Fitting a Minibinder to the Spo0A C-terminal Domain

This site poses a mixed chemical problem: its helices present aromatic and aliphatic side chains among arginines and lysines, so a binder must cover oily surface while accommodating the charges around it. The target is a bacterial protein containing a sporulation initiation factor Spo0A C-terminal domain, and the binder is a helical miniprotein of 68 residues. All structures and binding effects here are computed, not measured in a laboratory.

Target sequence: MAEHIFERLARERGITIEEMRAIISSRIEKGWNDPNPEKRAQWRRIPCKGELPTPDEWLQYAVMRIKENGRDELLRKYLNW

Starting binder: DEENSLFFELLDLIERVLEENKDKSPKEVKKAITKAVQKFIKENGDKMPPDWFIIIEVVVDAVFKAIQ

Computed backbone of the complex, before any changes:
């Protein structure tokens, strides 16, 4: 049975999944509203459908960015560089 | 304020480790990431609120699942 990562980590830390998501959302909100415009711009790249990225959207962004960097070699081949 | 950039620094670190170990087995890559993240925590621990470690574990676990 595949367990969602938030469920497993919440269980391991002895908190509810709602508490886990709240912790993540709090970090996102702080970055989203960072007074430093360069740091705020980094957070604003995270796709969101609402006013603030959900923990799910934030995690998908992190995974996607890491996977896309791992495919840089494919991009170089297409550019024949 | 400084802790708000740590997430992106963590991503940059993981990306570099993946590039440096792209020819390695998933087990070797996971060990390299673990070592690098432990060093990252040691070097930046004074800037990390207690709940920030959850951020690290979530990101690392997601990466580990992705590279199986």
């Amino acid at each position: 049975m595949a367990e969602h990562i938030f469920e497993r980590l919440a269980r391991e830390r002895g908190i509810t999944i709602e508490e886990m998501r709240a912790i993540i959302s709090s970090r996102i909100e702080k970055g989203w509203n960072d007074p430093n415009p360069e740091k705020r711009a980094q957070w604003r790249r995270i796709p969101c459908k609402g006013e603030l990225p959900t923990p799910d959207e934030w995690l998908q962004y992190a995974v996607m960015r890491i996977k896309e960097n791992g495919r840089d070699e494919l991009l170089r081949k297409y550019l024949n560089w | 304020d400084e802790e708000n950039s740590l997430f992106f620094e963590l991503l940059d670190l993981i990306e570099r480790v993946l590039e440096e170990n792209k020819d390695k087995s998933p087990k070797e890559v996971k060990k390299a990431i673990t070592k690098a993240v432990q060093k990252f925590i040691k070097e930046n621990g004074d800037k990390m609120p207690p709940d920030w470690f959850i951020i690290i574990e979530v990101v690392v676990d997601a990466v580990f699942k992705a590279i199986q």

Edits always name binder residues. Each variant is made from, and compared with, the parent, meaning the best design so far.

1. Problem: F7, in the binder's first helix, rests against target W43, W58 and A62. What is the binding consequence of F7L? Solution: Greatly reduced binding is predicted, and the edit is dropped. The variant has no reliable pose, so its contacts are unknown. Leucine probably cannot replace a broad, flat ring beside the tryptophans.

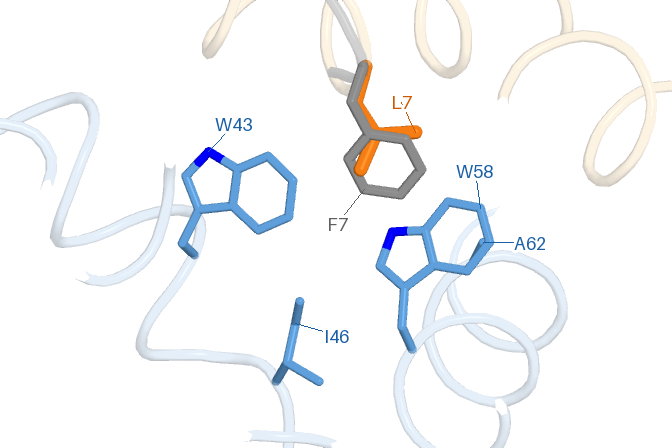
F7L near target W43, I46, W58 and A62, with the old side chain gray, the new one orange and target residues blue. In every panel, a dashed line is a polar contact in that particular model; the text goes by what most predictions agree on, which may be fewer bonds.

2. Problem: E19, late in the first helix, has no lasting target contact. What is the expected effect of E19K? Solution: It is expected to enhance binding greatly, and this variant becomes the parent. K19 and binder L18 now meet target G70, while binder N4 and S5 give up some contact. G70 ends a target helix, where exposed carbonyls and nearby target D72 plausibly suit a positive charge better than a negative one.

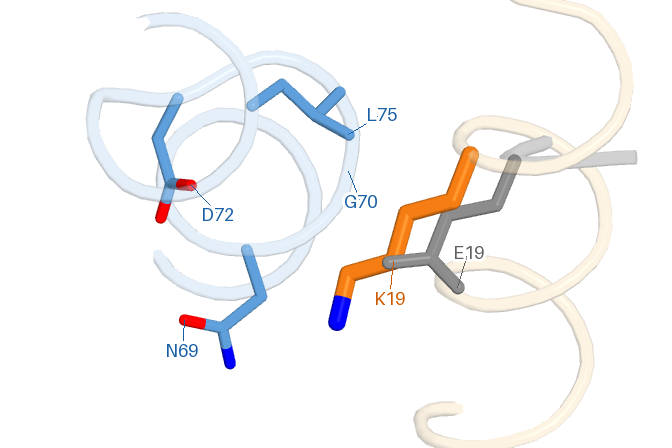
E19K near target N69, G70, D72 and L75.

3. Problem: E3, at the start of the first helix, forms a salt bridge with target R27. Does binding get worse or better with E3D? Solution: Most likely neither, by prediction, so the parent stays. D3 pairs with target K39 instead, and binder E2 takes over R27. This acidic end seems able to trade partners at little cost.

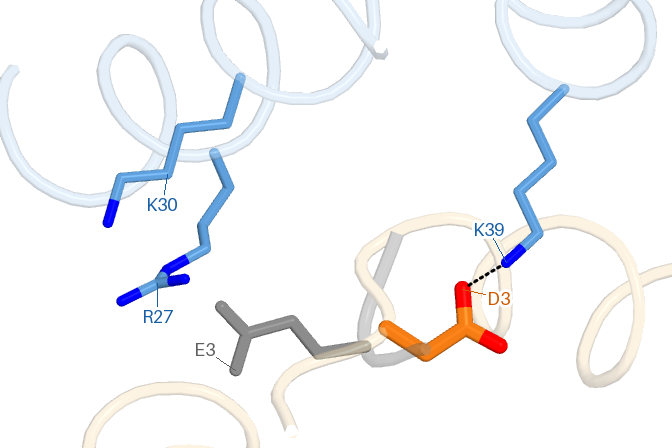
E3D near target R27, K30 and K39.

4. Problem: The backbone of terminal D1 hydrogen-bonds to target K39, and P49, in the loop before the third helix, touches target R27. Would swapping the parent for the D1S, P49H variant improve binding? Solution: Yes, an improvement is predicted, and both edits carry forward. S1 keeps the backbone bond and adds a side-chain bond to K39, H49 stays against R27, and binder F7 reaches target Y61. The added contacts may help, but neither edit can be credited alone.

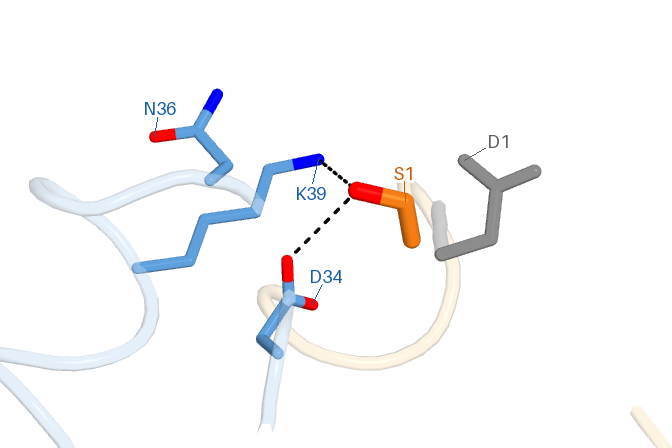
D1S near target D34, N36 and K39.

5. Problem: F7 lies against target W43, W58, Y61 and A62, while terminal Q68 has no stable contact. Do F7G and Q68N make a weaker binder? Solution: Yes, far weaker in the prediction, and both are dropped. No dependable pose emerges. Given the F7L result, the missing ring is the likely cause, and glycine can also loosen a helix, though Q68N is not tested separately.

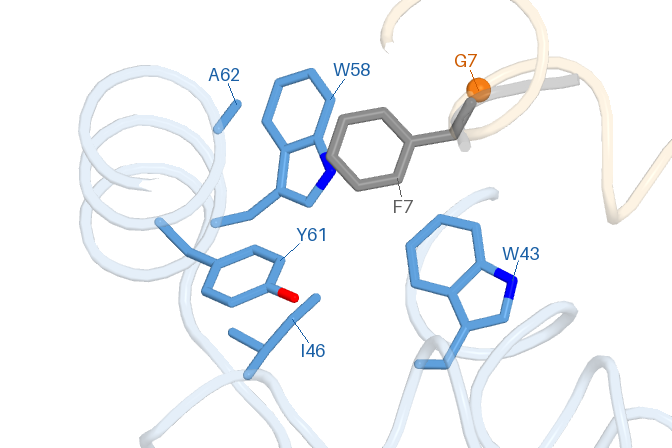
F7G near target W43, I46, W58, Y61 and A62.

6. Problem: I54, in the third helix, contacts target R13, M20 and I23, while I67, near the chain's end, has no regular partner. How do I54E and I67V affect binding? Solution: Binding is computed to fall sharply, and neither is kept. E54 gains a salt bridge with R13 but loses I23, V67 remains without a partner, and contacts with target L59, I66 and G70 slip elsewhere. A carboxylate beside oily M20 is the likelier culprit, although the edits are not separated.

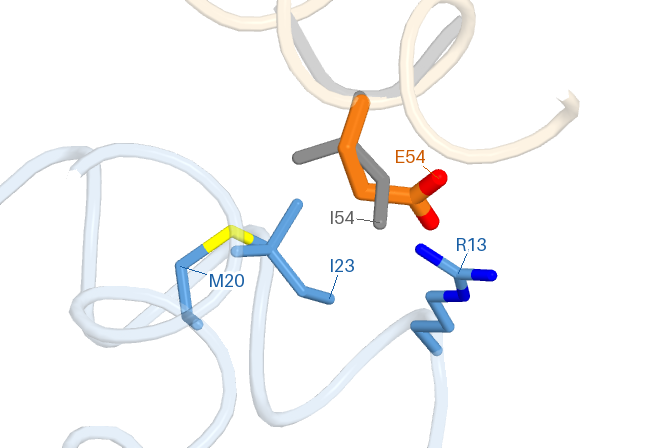
I54E near target R13, M20 and I23.

7. Problem: The binder's own K39, in its second helix, makes no sustained target contact. What should be expected of K39Q? Solution: No real effect on binding is expected, and the parent stays. Q39 also has no partner, which suggests that the charge here matters little.

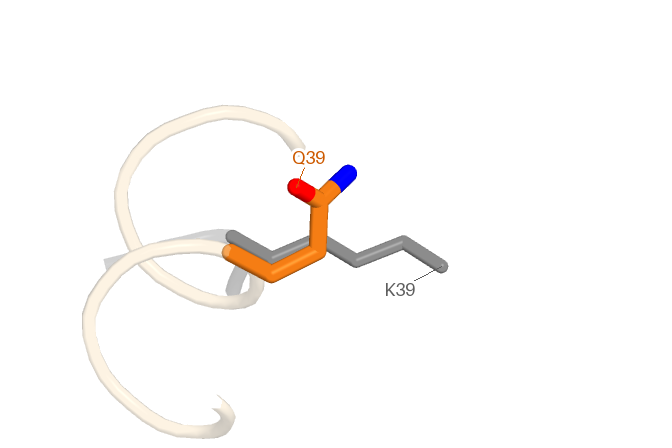
K39Q, with no target residue close enough to be drawn.

8. Problem: In the first helix, D12 forms a salt bridge with target R65 and L18 touches target G70. Is binding worse or better with D12L and L18F? Solution: Probably neither, as modelled, so they are not kept. L12 only grazes R65, F18 reaches target I66 as well as G70, and binder F7 loses target Y61. Added nonpolar contact may offset the lost bridge, or both changes may be minor.

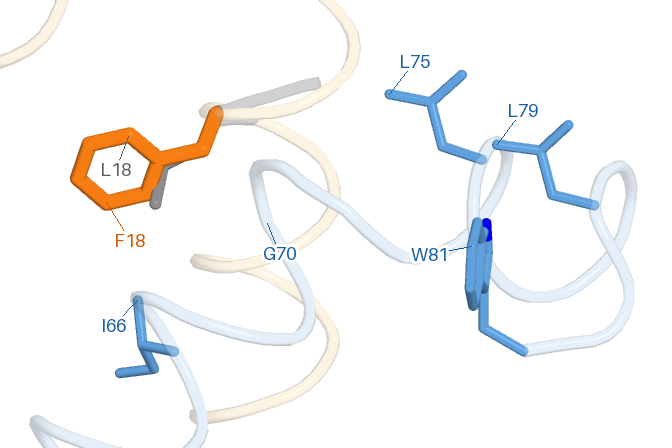
L18F near target I66, G70, L75, L79 and W81.

9. Problem: N4, early in the first helix, nestles against target K30, G31 and D34, hydrogen-bonding to the K30 backbone, to D34 and, through its own backbone, to W43. Would N4I improve on the parent? Solution: No, it is a predicted setback and is discarded. I4 touches K30, G31 and W43, but the hydrogen bonds disappear, as do the binder's F7 contact with target Y61 and W52 contact with target R27. Nonpolar bulk apparently cannot substitute for an amide that satisfies these polar groups.

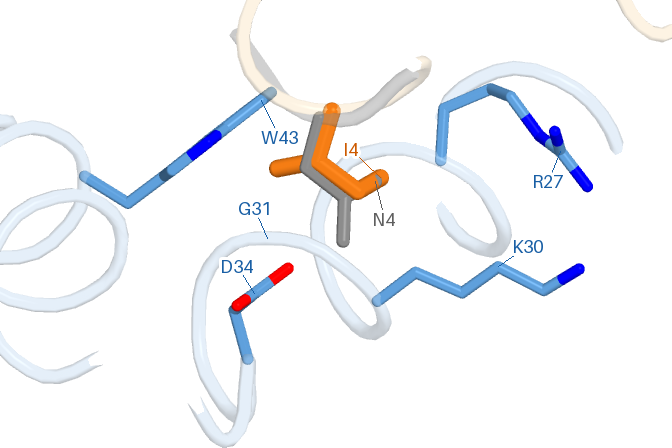
N4I near target R27, K30, G31, D34 and W43.

10. Problem: E2, at the start of the first helix, brushes target K39, and K22, in the loop after that helix, has no persistent contact. Do E2P and K22E weaken the binder? Solution: No, predicted binding is essentially unchanged, and the parent stays. P2 still brushes K39, and E22 finds no partner. Proline is probably tolerated because a helix's first turn does not need its backbone NH.

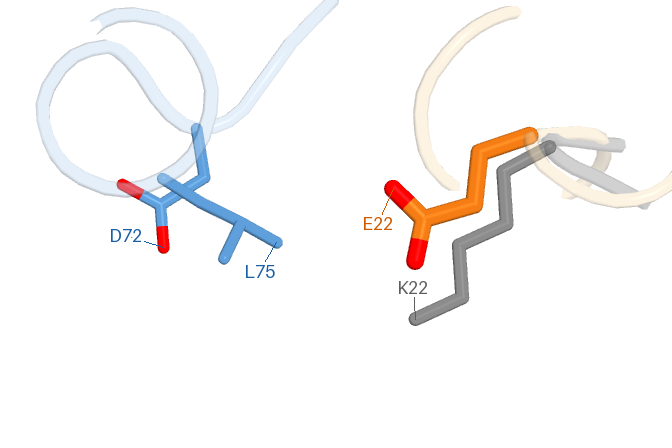
K22E near target D72 and L75.

11. Problem: Loop residue H49 touches target R27, and D51, opening the third helix, touches target I23. What do H49Y and D51L do to binding? Solution: They greatly reduce it in the prediction and are dropped. Each new residue keeps its predecessor's partner, but binder W52 loses R27, I54 loses I23 and F7 loses target Y61, despite gains along the first helix. Bulkier groups may displace their neighbours, or the aspartate may stabilise the start of its helix; either edit could be responsible.

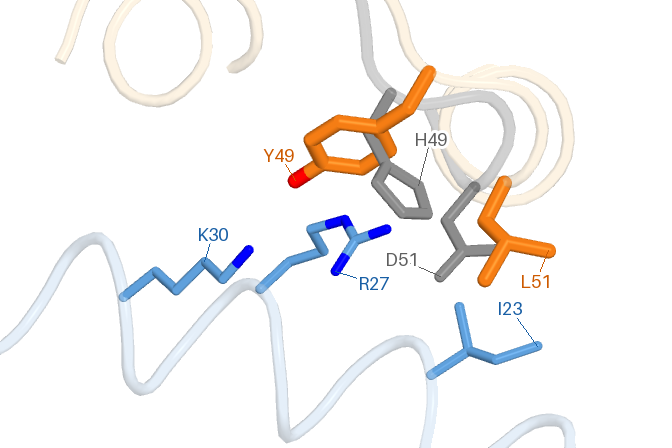
D51L and H49Y near target I23, R27 and K30.

12. Problem: In the third helix, I55 sits against target I24, R27 and W58, while D61 touches target I5 and forms a salt bridge with target R8. What is the expected effect of I55L with D61A? Solution: They are expected to enhance binding, and this variant becomes the parent. L55 keeps the same partners, and A61 only skims target I5, R8 and L9. Binder W52 gains target W43, while N4 and V58 each lose some contact. Both new residues favor helices, and leucine may fit better, but their shares cannot be separated.

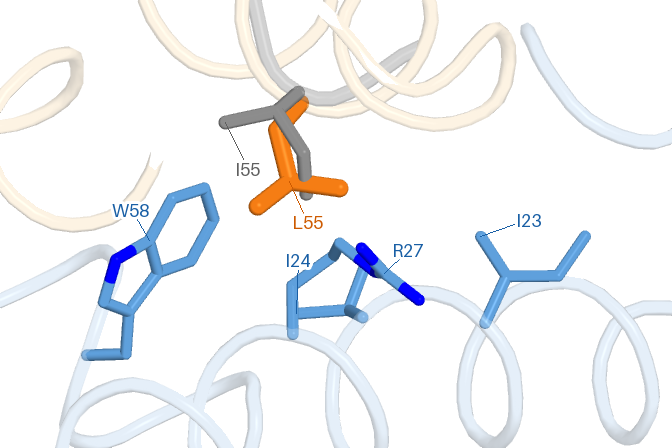
I55L near target I23, I24, R27 and W58.

13. Problem: F8, in the first helix, covers target Q42 and W43. Does F8P make binding worse or better? Solution: Much worse, the prediction says, so F8 stays. P8 touches only Q42, and farther along, binder E15 and L18 lose target N69 and G70 respectively. Proline removes the ring from W43 and probably distorts the helix too.

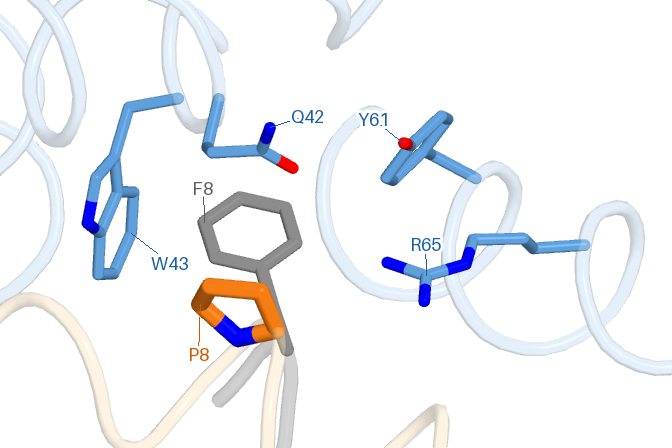
F8P near target Q42, W43, Y61 and R65.

14. Problem: F53, in the third helix, makes glancing contact with target R13. Would F53Y be an upgrade? Solution: No, it is a lateral change in predicted binding and is not kept. Y53 is just as marginal, so its hydroxyl seems to add little. Binder E57 loses both its contact with target L9 and its unfavorable closeness to target E12.

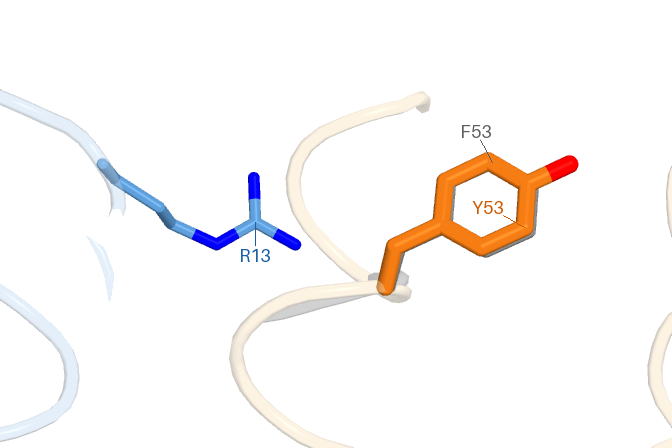
F53Y near target R13.

15. Problem: In the present parent, loop residue K22 grazes target R71. Does K22E alone make a weaker binder? Solution: No, computed binding holds about level, and the parent stays. E22 has no consistent contact, suggesting that this position is too peripheral for a charge reversal to matter.

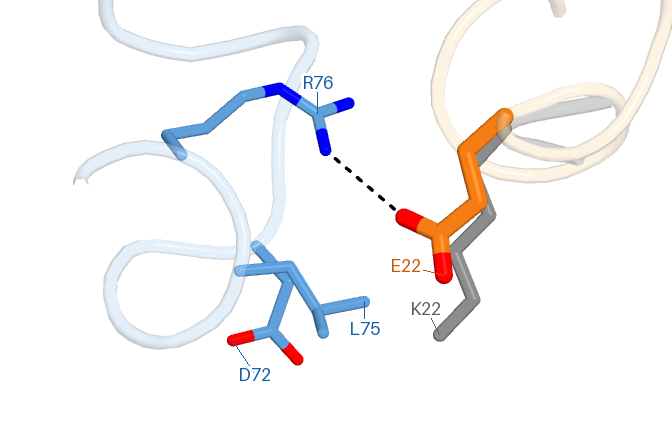
K22E near target D72, L75 and R76.

16. Problem: K22 skims target R71, and V37, in the second helix, has no settled target contact. What follows from K22E with V37A? Solution: Binding is predicted to be about unaltered, and neither is kept. A37 has no partner, while E22 comes near the like charge of target D72. Solvent probably screens that repulsion.

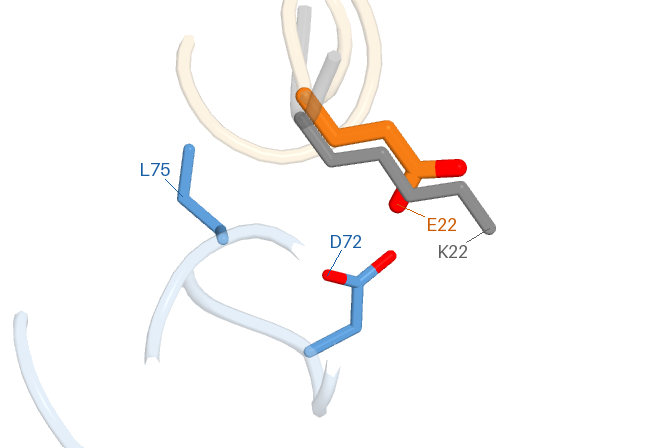
K22E near target D72 and L75.

17. Problem: F8 lies against target Q42 and W43, and K22 brushes target R71. What should be expected when F8P joins K22E? Solution: Binding is expected to diminish greatly, and the variant is discarded. P8 again loses W43, binder L18 leaves target G70, and E22 has no partner. New third-helix contacts do not compensate. Since F8P alone fares similarly and K22E alone is neutral, the proline very likely explains the loss.

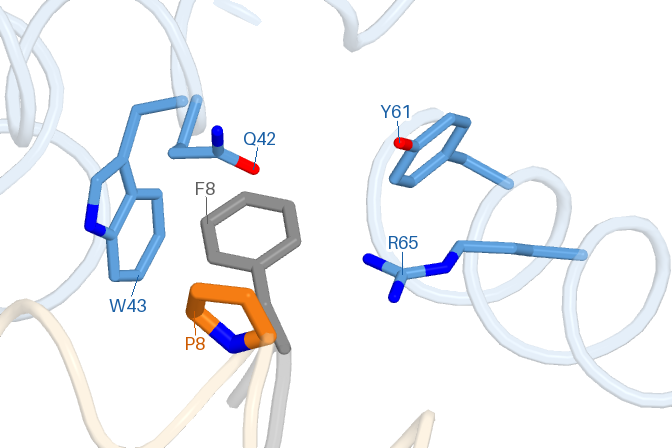
F8P near target Q42, W43, Y61 and R65.

18. Problem: K22 and F53 lightly touch target R71 and R13 respectively. Is binding worse or better with K22E and F53Y together? Solution: Most likely neither, as computed, and the parent stays. The E22 backbone hydrogen-bonds to R71 while its charge sits near target D72, and Y53 still only grazes R13. As when tried singly, these edge edits seem to count for little.

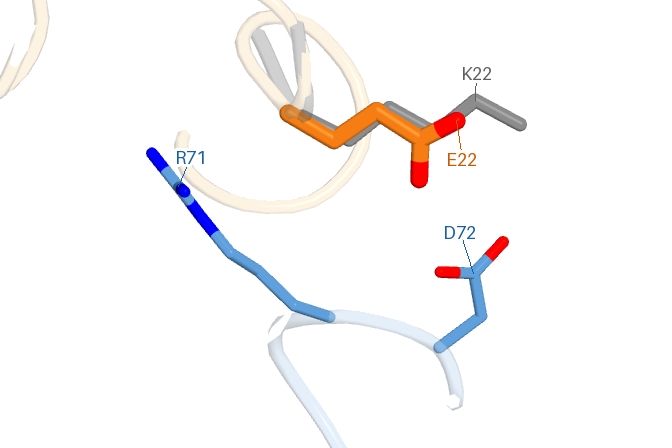
K22E near target R71 and D72.

19. Problem: L18 meets target G70, and K22 is at the fringe of target R71. Would L18I with K22E improve on the parent? Solution: No, the predicted change is lateral, and neither is kept. I18 preserves the G70 contact, and E22 again approaches target D72. This shallow contact apparently accepts either branching pattern.

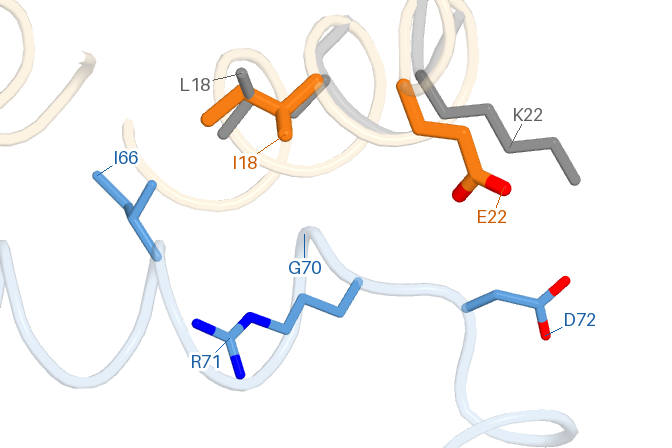
L18I and K22E near target I66, G70, R71 and D72.

The best design overall is variant 12, which carries D1S, E19K, P49H, I55L and D61A. It is predicted to bind far better than the start, with a confidently modelled interface.

Final binder: SEENSLFFELLDLIERVLKENKDKSPKEVKKAITKAVQKFIKENGDKMHPDWFILIEVVVAAVFKAIQ

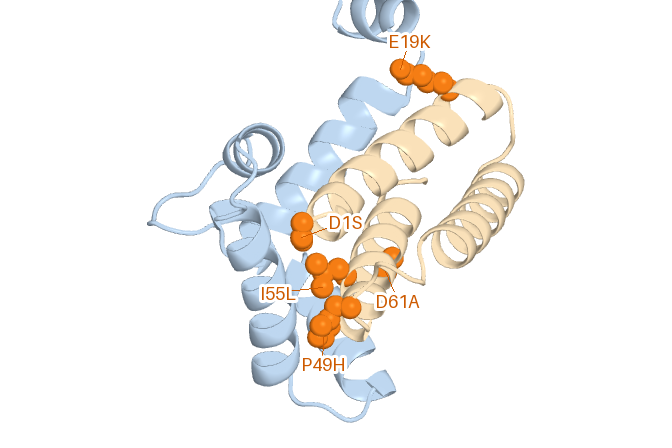
The whole final complex, with the target pale blue, the binder pale orange and side chains that differ from the start as orange spheres.

What does this target want? The predictions favor an unbroken first helix with phenylalanine at binder positions 7 and 8, covering target W43 and its neighbours. Binder L11 and I14 continue the nonpolar face over target A62 and I66. From the third helix, W52, I54, L55, V58, V59 and A62 cover the surface around target M20, I23, I24, W58 and L59, although most of these are not varied here.

At the edges, the predictions favor asparagine at binder position 4, hydrogen-bonding to target K30 and D34, and lysine at 19, which in the final model hydrogen-bonds to the target backbone at N69 and G70. S1 with H49, and L55 with A61, are favored as pairs. Binder positions 2, 3, 12, 18, 22, 37, 39 and 53 tolerate the changes tried, and salt bridges at 3, 12 and 61 appear negotiable.

The predictions count against a smaller side chain at 7, proline at 8 and isoleucine at 4. On evidence from paired edits only, they also argue against an acid at 54 and against combining Y49 with L51.